GrpE is the nucleotide exchange factor of the bacterial chaperone DnaK, and the version targeted here came from the Patescibacteria group. The site covered a helical surface bearing both nonpolar and charged side chains, along with neighboring strands and loops.

Target sequence: MKKNPEINLKAQLARALADYDNLVKRVEREKYEFEKKANLKLAIRLLPVLDILKQAQRHLGDPGIAITIVQFEDALKAEGIEEINVAPGDNFDTQLHEAVEVVEEGKGKGKIKEIVMTGWRFNGGSVIRHAKVKVSKKG

The starting design was an 81-residue minibinder that met this site with two helices.

Starting sequence: QLSLAQLINILLRRLASTLNRILRLRDRLREVRARAEDDDDDDDDEEEIEIIERQIRRNQRYYRKYRERRDRYRRLRRRQQ

Here is the predicted structure of the unmutated complex.
Amino acid sequence: MKKNPEINLKAQLARALADYDNLVKRVEREKYEFEKKANLKLAIRLLPVLDILKQAQRHLGDPGIAITIVQFEDALKAEGIEEINVAPGDNFDTQLHEAVEVVEEGKGKGKIKEIVMTGWRFNGGSVIRHAKVKVSKKG
Amino acid sequence: QLSLAQLINILLRRLASTLNRILRLRDRLREVRARAEDDDDDDDDEEEIEIIERQIRRNQRYYRKYRERRDRYRRLRRRQQ
């Protein structure tokens, strides 16, 4: 019985088409992941710009700059980046905060006295940058 | 009658106002703490510090609440389009 070379070629073609489909799917996933990582990298590099803008706003008090800051935060949140919520009087937490200065005791042992630099994290997840704070040490 | 776009803009202005209030309260807190260090036994300064800290925490809660509400309206607007 003669083996039909058309049947062998059809099996090779079907395999090649399946490999092509798998390659296309893999390339699309890799492209999506690459674009996401690149966007996140840029967003993280812009965090110091937001720091400077907030510091300038402390002195300026301009309503337009405040709106700009809110919209900057909107853009960061769209990329999955949110501010670590911290206030003066909060307890120091080594997982979220970095103490850049320990000052003499007033009231509140191990309490945050000042936020020096805003911290950032992924939504409900890992810390990108700890909040830099001044803390009290002595009781 | 307010559209979703108008509600979103109103909340943006509330967020901006609340942000400015938080920044002013933080500056005031620094001033009061610096004064308290110069005069260690002033109980009025310590009371003022506690009040300002409560005000900061309250306004941070308002900020989060306004942001959550605004985000909800923005999602609703996208669904209507």
């Amino acid at each position: 019985m003669k083996k039909n070379p058309e049947i062998n070629l059809k099996a090779q073609l079907a395999r090649a088409l399946a490999d092509y489909d798998n390659l296309v799917k893999r390339v699309e996933r890799e492209k999506y992941e690459f674009e996401k990582k690149a966007n996140l990298k840029l967003a993280i590099r812009l965090l110091p710009v937001l720091d400077i803008l907030k510091q300038a706003q402390r002195h300026l008090g301009d309503p337009g700059i405040a709106i700009t800051i809110v919209q900057f935060e909107d853009a960061l949140k769209a990329e999955g980046i949110e501010e670590i919520n911290v206030a003066p009087g909060d307890n120091f937490d080594t997982q979220l905060h970095e103490a850049v200065e320990v000052v003499e005791e007033g009231k509140g042992k191990g309490k945050i006295k000042e936020i020096v630099m805003t911290g950032w994290r992924f939504n409900g997840g890992s810390v990108i940058r700890h909040a830099k704070v001044k803390v009290s040490k002595k009781g | 009658q307010l559209s979703l776009a108008q509600l979103i803009n109103i909340l943006l202005r509330r967020l901006a106002s609340t942000l400015n209030r938080i920044l002013r309260l933080r500056d005031r807190l620094r001033e009061v703490r610096a004064r308290a260090e110069d005069d260690d036994d002033d109980d009025d300064d310590e009371e003022e510090i506690e009040i300002i800290e409560r005000q900061i925490r309250r306004n941070q809660r308002y900020y989060r609440k306004y942001r959550e509400r605004r985000d909800r309206y923005r999602r609703l607007r996208r669904r209507q389009q």

All structures and effects described here were predicted by computation, and none was checked by experiment. Each candidate was compared with its parent, the best design up to that point.

## Candidate 1: Arg67His/Arg70Tyr

On binder helix 2, Arg67 formed salt bridges with target Glu73 and Asp74, and Arg70 with Asp74. The calculation strongly disfavored replacing them. The candidate could not be placed reliably on GrpE, probably because neither histidine nor tyrosine offered that acidic patch a dependable positive charge.

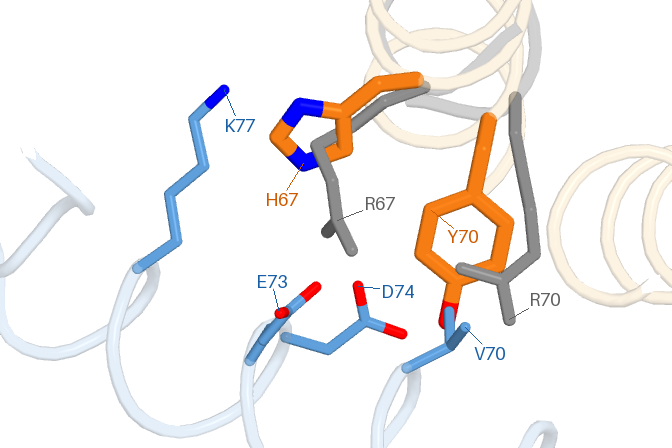
Arg67His/Arg70Tyr overlaid on the parent's pose, with old side chains gray, new ones orange, and target Val70, Glu73, Asp74 and Lys77 blue. Throughout, dashed lines are the polar contacts of just the one model drawn; the text follows the consensus of the predictions, so the two can differ.

## Candidate 2: Leu19Val/Asp27Glu

On binder helix 1, Leu19 rested against target Ala66 and Ile69, while Asp27 paired with target Arg58. Computed binding went down sharply. Val19 reached only Ile69, Glu27 left Arg58 for target His59, and binder Tyr63 lost contact with target Val70. Shorter valine may have underfilled the nonpolar surface, although either mutation could have contributed.

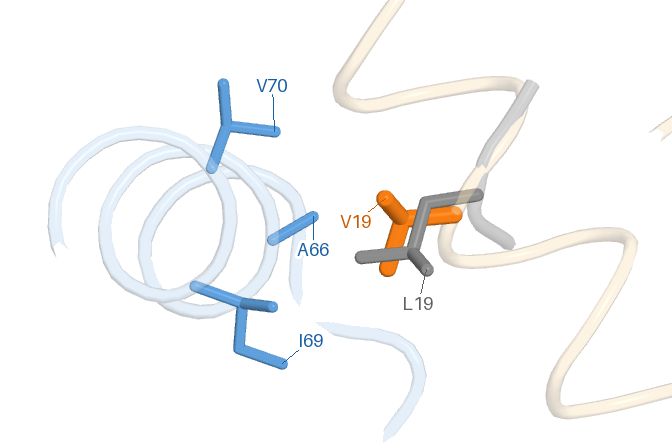
Leu19Val beside target Ala66, Ile69 and Val70.

## Candidate 3: Ala16Glu/Asp71Lys

Binder Ala16 sat against target Ala66 and Ile67; binder Asp71 paired with target Lys77 but lay near the like-charged Asp74. This candidate was predicted to bind far worse, and its position on the target was uncertain. Burying a carboxylate against nonpolar residues was one plausible cost, and facing Lys77 with another lysine a second.

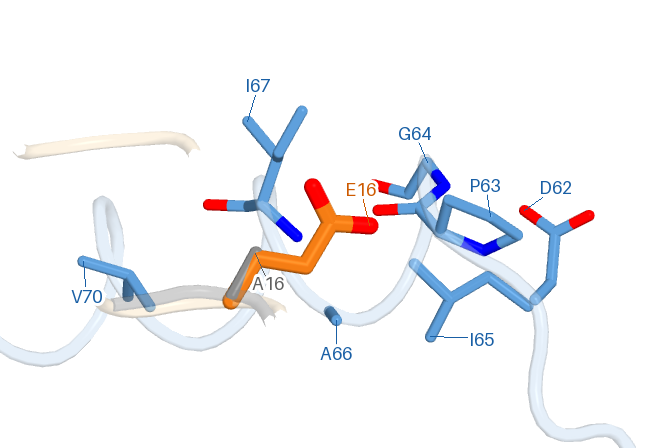
Ala16Glu overlaid on the parent's pose, near target Pro63, Ala66 and Ile67.

## Candidate 4: Arg26Glu/Arg33Gln

On binder helix 1, Arg26 only grazed target Val86, while Arg33 leaned on target Lys113 and hydrogen-bonded to its backbone. The pair was expected to help, and this candidate became the parent. Glu26 formed a salt bridge with target Arg58, and Gln33 kept the backbone bond. Less positive charge probably suited these basic neighbors.

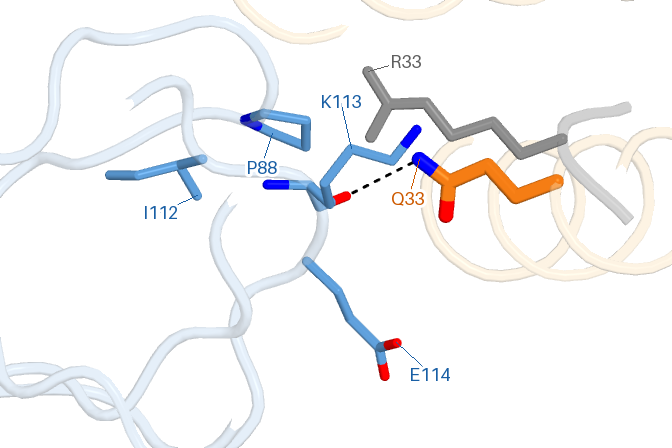
Arg33Gln beside target Pro88, Lys113 and Glu114.

## Candidate 5: Leu19Tyr/Glu37Lys

Binder Leu19 touched target Ala66 and Ile69, whereas binder Glu37 had no consistent partner. Computed binding hardly moved, so the parent stayed. Tyr19 lay against target Lys54 and Ile69, and Lys37 against target Glu105. Position 19 apparently had room for a ring, with one contact traded for another.

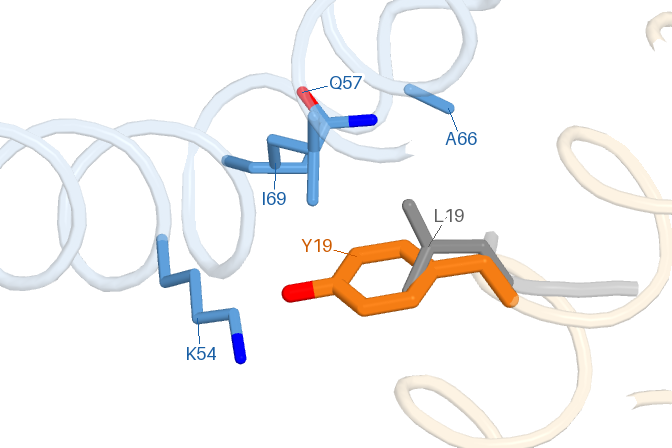
Leu19Tyr among target Lys54, Gln57, Ala66 and Ile69.

## Candidate 6: Glu26Met/Leu29Phe

Binder Glu26 paired with target Arg58, and binder Leu29 rested on target Pro88. The mutations were predicted to destabilize the complex greatly, and no trustworthy arrangement emerged. Methionine could not supply the salt bridge, and phenylalanine may have been too bulky beside the proline.

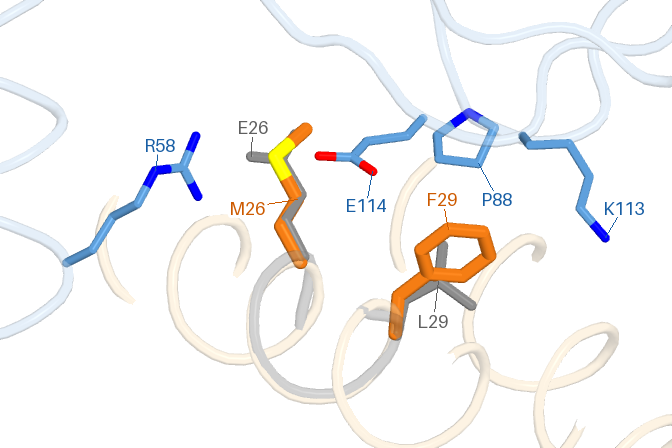
Glu26Met/Leu29Phe overlaid on the parent's pose, near target Arg58, Pro88 and Lys113.

## Candidate 7: Leu29Arg/Tyr63Arg

Binder Leu29 contacted target Pro88, while Tyr63, on binder helix 2, touched target Val70 and hydrogen-bonded to Glu73. Computed binding went down. Arg29 formed salt bridges with target Glu105 and Glu114, and Arg63 with target Glu73 and Glu83, but they also approached target Lys113 and Lys54, respectively. Binder Gln33 and Gln60 lost their bonds to the target backbone. The added ion pairs seemingly could not offset repulsion and lost packing.

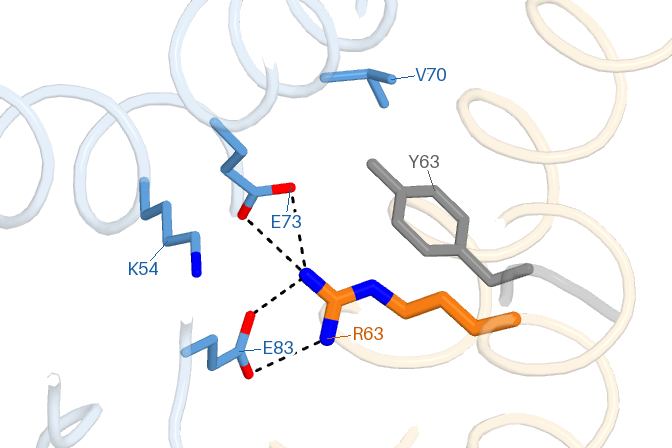
Tyr63Arg among target Lys54, Val70, Glu73 and Glu83.

## Candidate 8: Asn20Trp/Gln33Tyr

Both binder amides made hydrogen bonds, Asn20 to target Gln57 and Gln33 to the backbone of target Lys113. Swapping them for aromatics was expected to hurt. Trp20 settled against target Gly61 and Tyr33 against Lys113, but both bonds disappeared, suggesting that surface contact was a poor substitute for them.

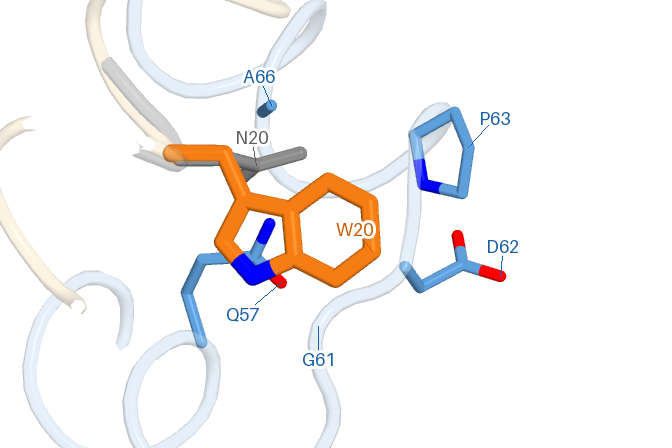
Asn20Trp near target Gln57, Gly61 and Pro63.

## Candidate 9: Leu29Phe/Tyr63Asp

In the parent, Leu29 met target Pro88, and Tyr63 met target Val70 and Glu73. The candidate was heavily disfavored by the calculation, with no dependable binding geometry. Aspartate might have repelled Glu73. Phe29 had now appeared in two large losses, which made it suspect, though it was never tried alone.

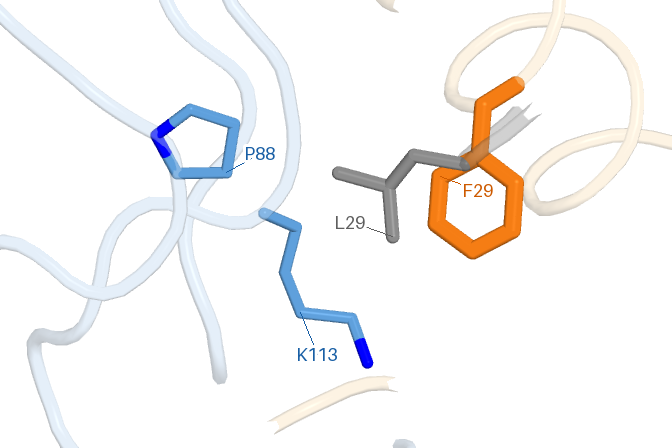
Leu29Phe overlaid on the parent's pose, beside target Pro88 and Lys113.

## Candidate 10: Leu23Gln/Asp27Trp

Binder Leu23 lay across target Gln57 and Arg58, and binder Asp27 paired with that arginine. The result was predicted to bind worse. Gln23 retained only Gln57, and Trp27 found no lasting partner. Salt bridges from binder Glu26 to target Arg58 and binder Arg30 to target Glu114 also vanished, so the disturbance seemed to spread along the helix.

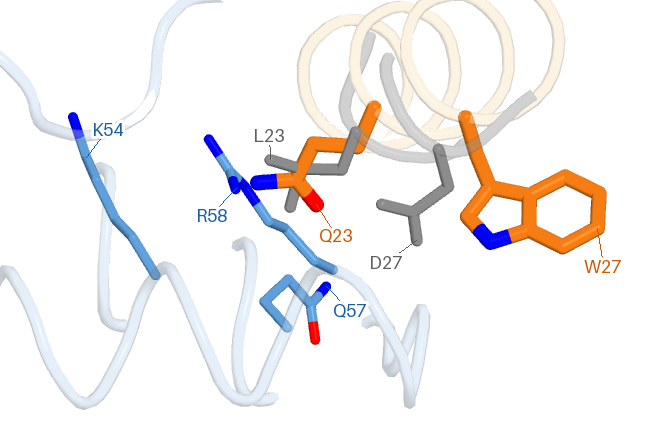
Leu23Gln/Asp27Trp near target Lys54, Gln57 and Arg58.

## Candidate 11: Leu12Ile/Gln33Ala

Binder Leu12 covered target Ile67 and Val70, while binder Gln33 bonded to the backbone of target Lys113. These mutations were predicted to destabilize the complex. Ile12 touched only Ile67, and Ala33 fell out of contact. Isoleucine's different branching, the missing amide, or both could have been responsible.

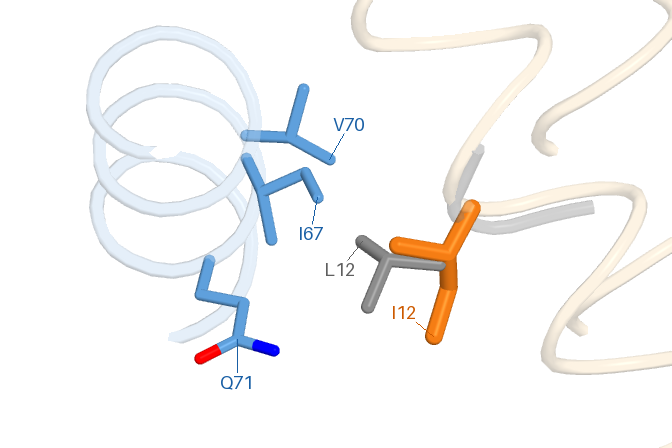
Leu12Ile beside target Ile67, Val70 and Gln71.

## Candidate 12: Ala16Ile/Tyr63Phe

Binder Ala16 nestled against target Ala66 and Ile67, and binder Tyr63 engaged target Val70 and Glu73. Computed binding fell steeply. Both replacements kept their nonpolar partners, but Phe63 lacked the hydroxyl that had bonded to Glu73. Binder Leu12 also lost target Ile67, and binder Arg67 its bridge to target Asp74. Extra bulk at position 16 may have pried the surfaces apart, compounding the missing bond.

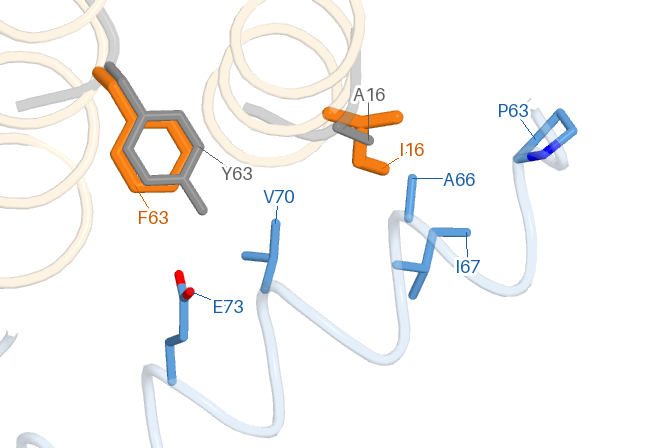
Ala16Ile/Tyr63Phe with target Ala66, Ile67, Val70 and Glu73.

## Candidate 13: Glu37Ala/Glu53Gln

Binder Glu37 made no persistent contact, and Glu53, on binder helix 2, touched target Pro88. The calculation had no clear preference, and the parent was retained. Ala37 remained unengaged, and Gln53 still met Pro88, a contact that apparently needed no charge. Binder Gln60 gained contact with target Ala87, while binder Arg57 lost its bridge to target Asp90.

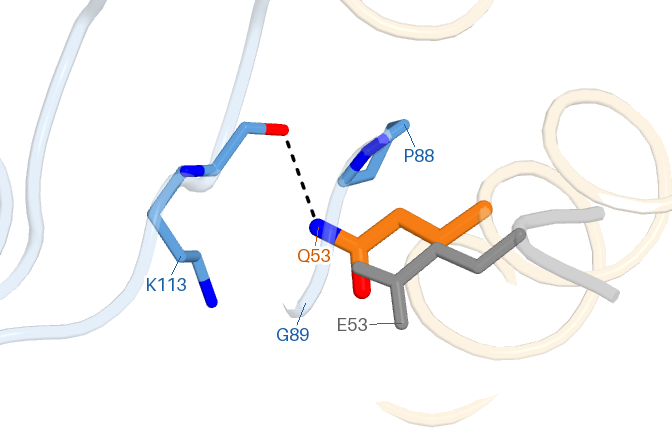
Glu53Gln near target Pro88, Gly89 and Lys113.

## Candidate 14: Asp27Ala/Gln60Lys

Binder Asp27 paired with target Arg58, and binder Gln60 hydrogen-bonded to the backbone of target Val86. This candidate was predicted to bind about as well as the parent and was not kept. Lys60 preserved the bond, but Ala27 gave up the salt bridge. Binder Glu26 perhaps sufficed as a partner for Arg58.

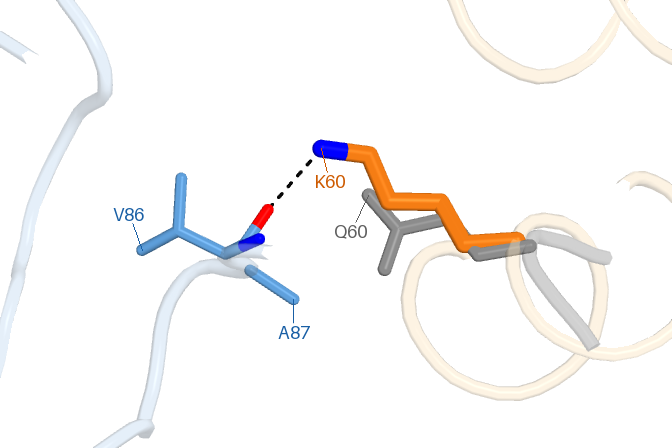
Gln60Lys beside target Val86 and Ala87.

## Candidate 15: Leu15Ala/Glu53Gln

Leu15, on binder helix 1, touched target Val70, and binder Glu53 touched target Pro88. Computed binding went up, and both mutations were carried forward. Each new residue kept its predecessor's partner. Binder Arg67 now also reached Val70, and binder Arg64 bonded to target Asn85. Target Asp74 lost both an unfavorable neighbor, binder Asp71, and a salt bridge to binder Arg74. The smaller alanine may have let helix 2 settle differently.

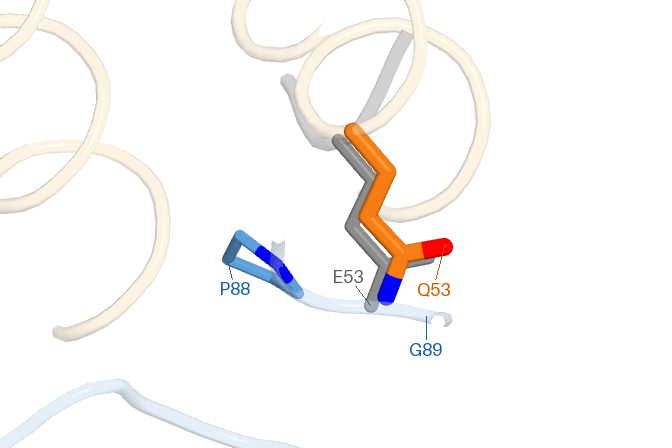
Glu53Gln beside target Pro88 and Gly89.

## Candidate 16: Gln53Glu/Gln55Lys

On binder helix 2, Gln53 rested on target Pro88, and Gln55 had no regular partner. The mutations were expected neither to help nor to hurt, leaving the parent in place. Glu53 kept the proline contact, and Lys55 stayed unengaged. Together with candidate 13, this pointed to Leu15Ala as the likelier source of the preceding gain, although no candidate isolated it.

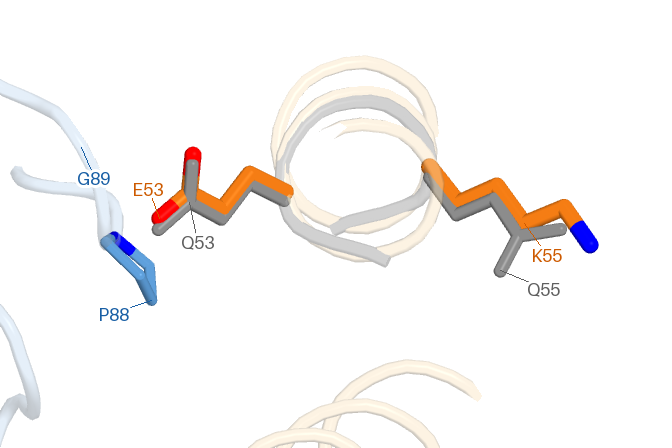
Gln53Glu/Gln55Lys with target Pro88 and Gly89.

## What the predictions favored

Candidate 15 was the best design overall. It carried Leu15Ala/Arg26Glu/Arg33Gln/Glu53Gln and was predicted to bind far better than the start, with a confidently modelled interface.

Final sequence: QLSLAQLINILLRRAASTLNRILRLEDRLREVQARAEDDDDDDDDEEEIEIIQRQIRRNQRYYRKYRERRDRYRRLRRRQQ

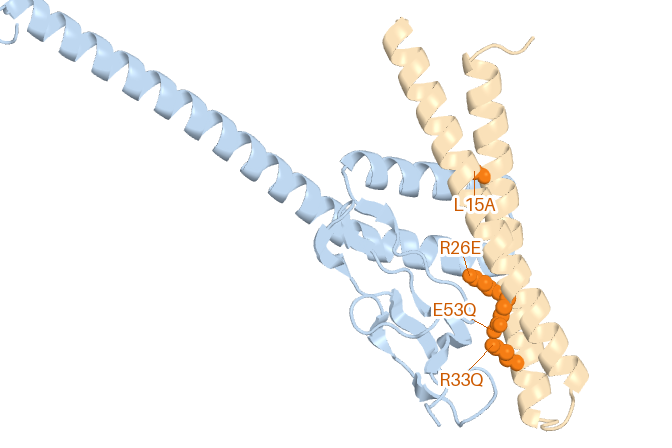
The final complex, with the target pale blue, the binder pale orange, and side chains that differ from the start as orange spheres.

Because mutations came in pairs, preferences at single positions remained inferences. Against the target's nonpolar patch of Ala66, Ile67, Ile69 and Val70, the predictions favored leucine at binder position 12, small side chains at 15 and 16, and leucine or tyrosine at 19. Near target Gln57 and Arg58, they favored binder Asn20, Leu23 and an acid at 26, with which Asp27 appeared dispensable.

Along the target's loops and strands, the preferred binder offered Leu29 to Pro88, Gln33 to the Lys113 backbone, and a hydrogen bond donor at 60 to the Val86 backbone. Target Glu73 and Asp74 were best matched by binder Tyr63, Arg67 and Arg70. Binder positions 37, 53 and 55 tolerated the changes tried. The predictions argued against bulk or charge at binder positions 16 and 29, aromatics in place of hydrogen-bonding amides, and removing the tyrosine hydroxyl or the arginines that faced the acidic patch.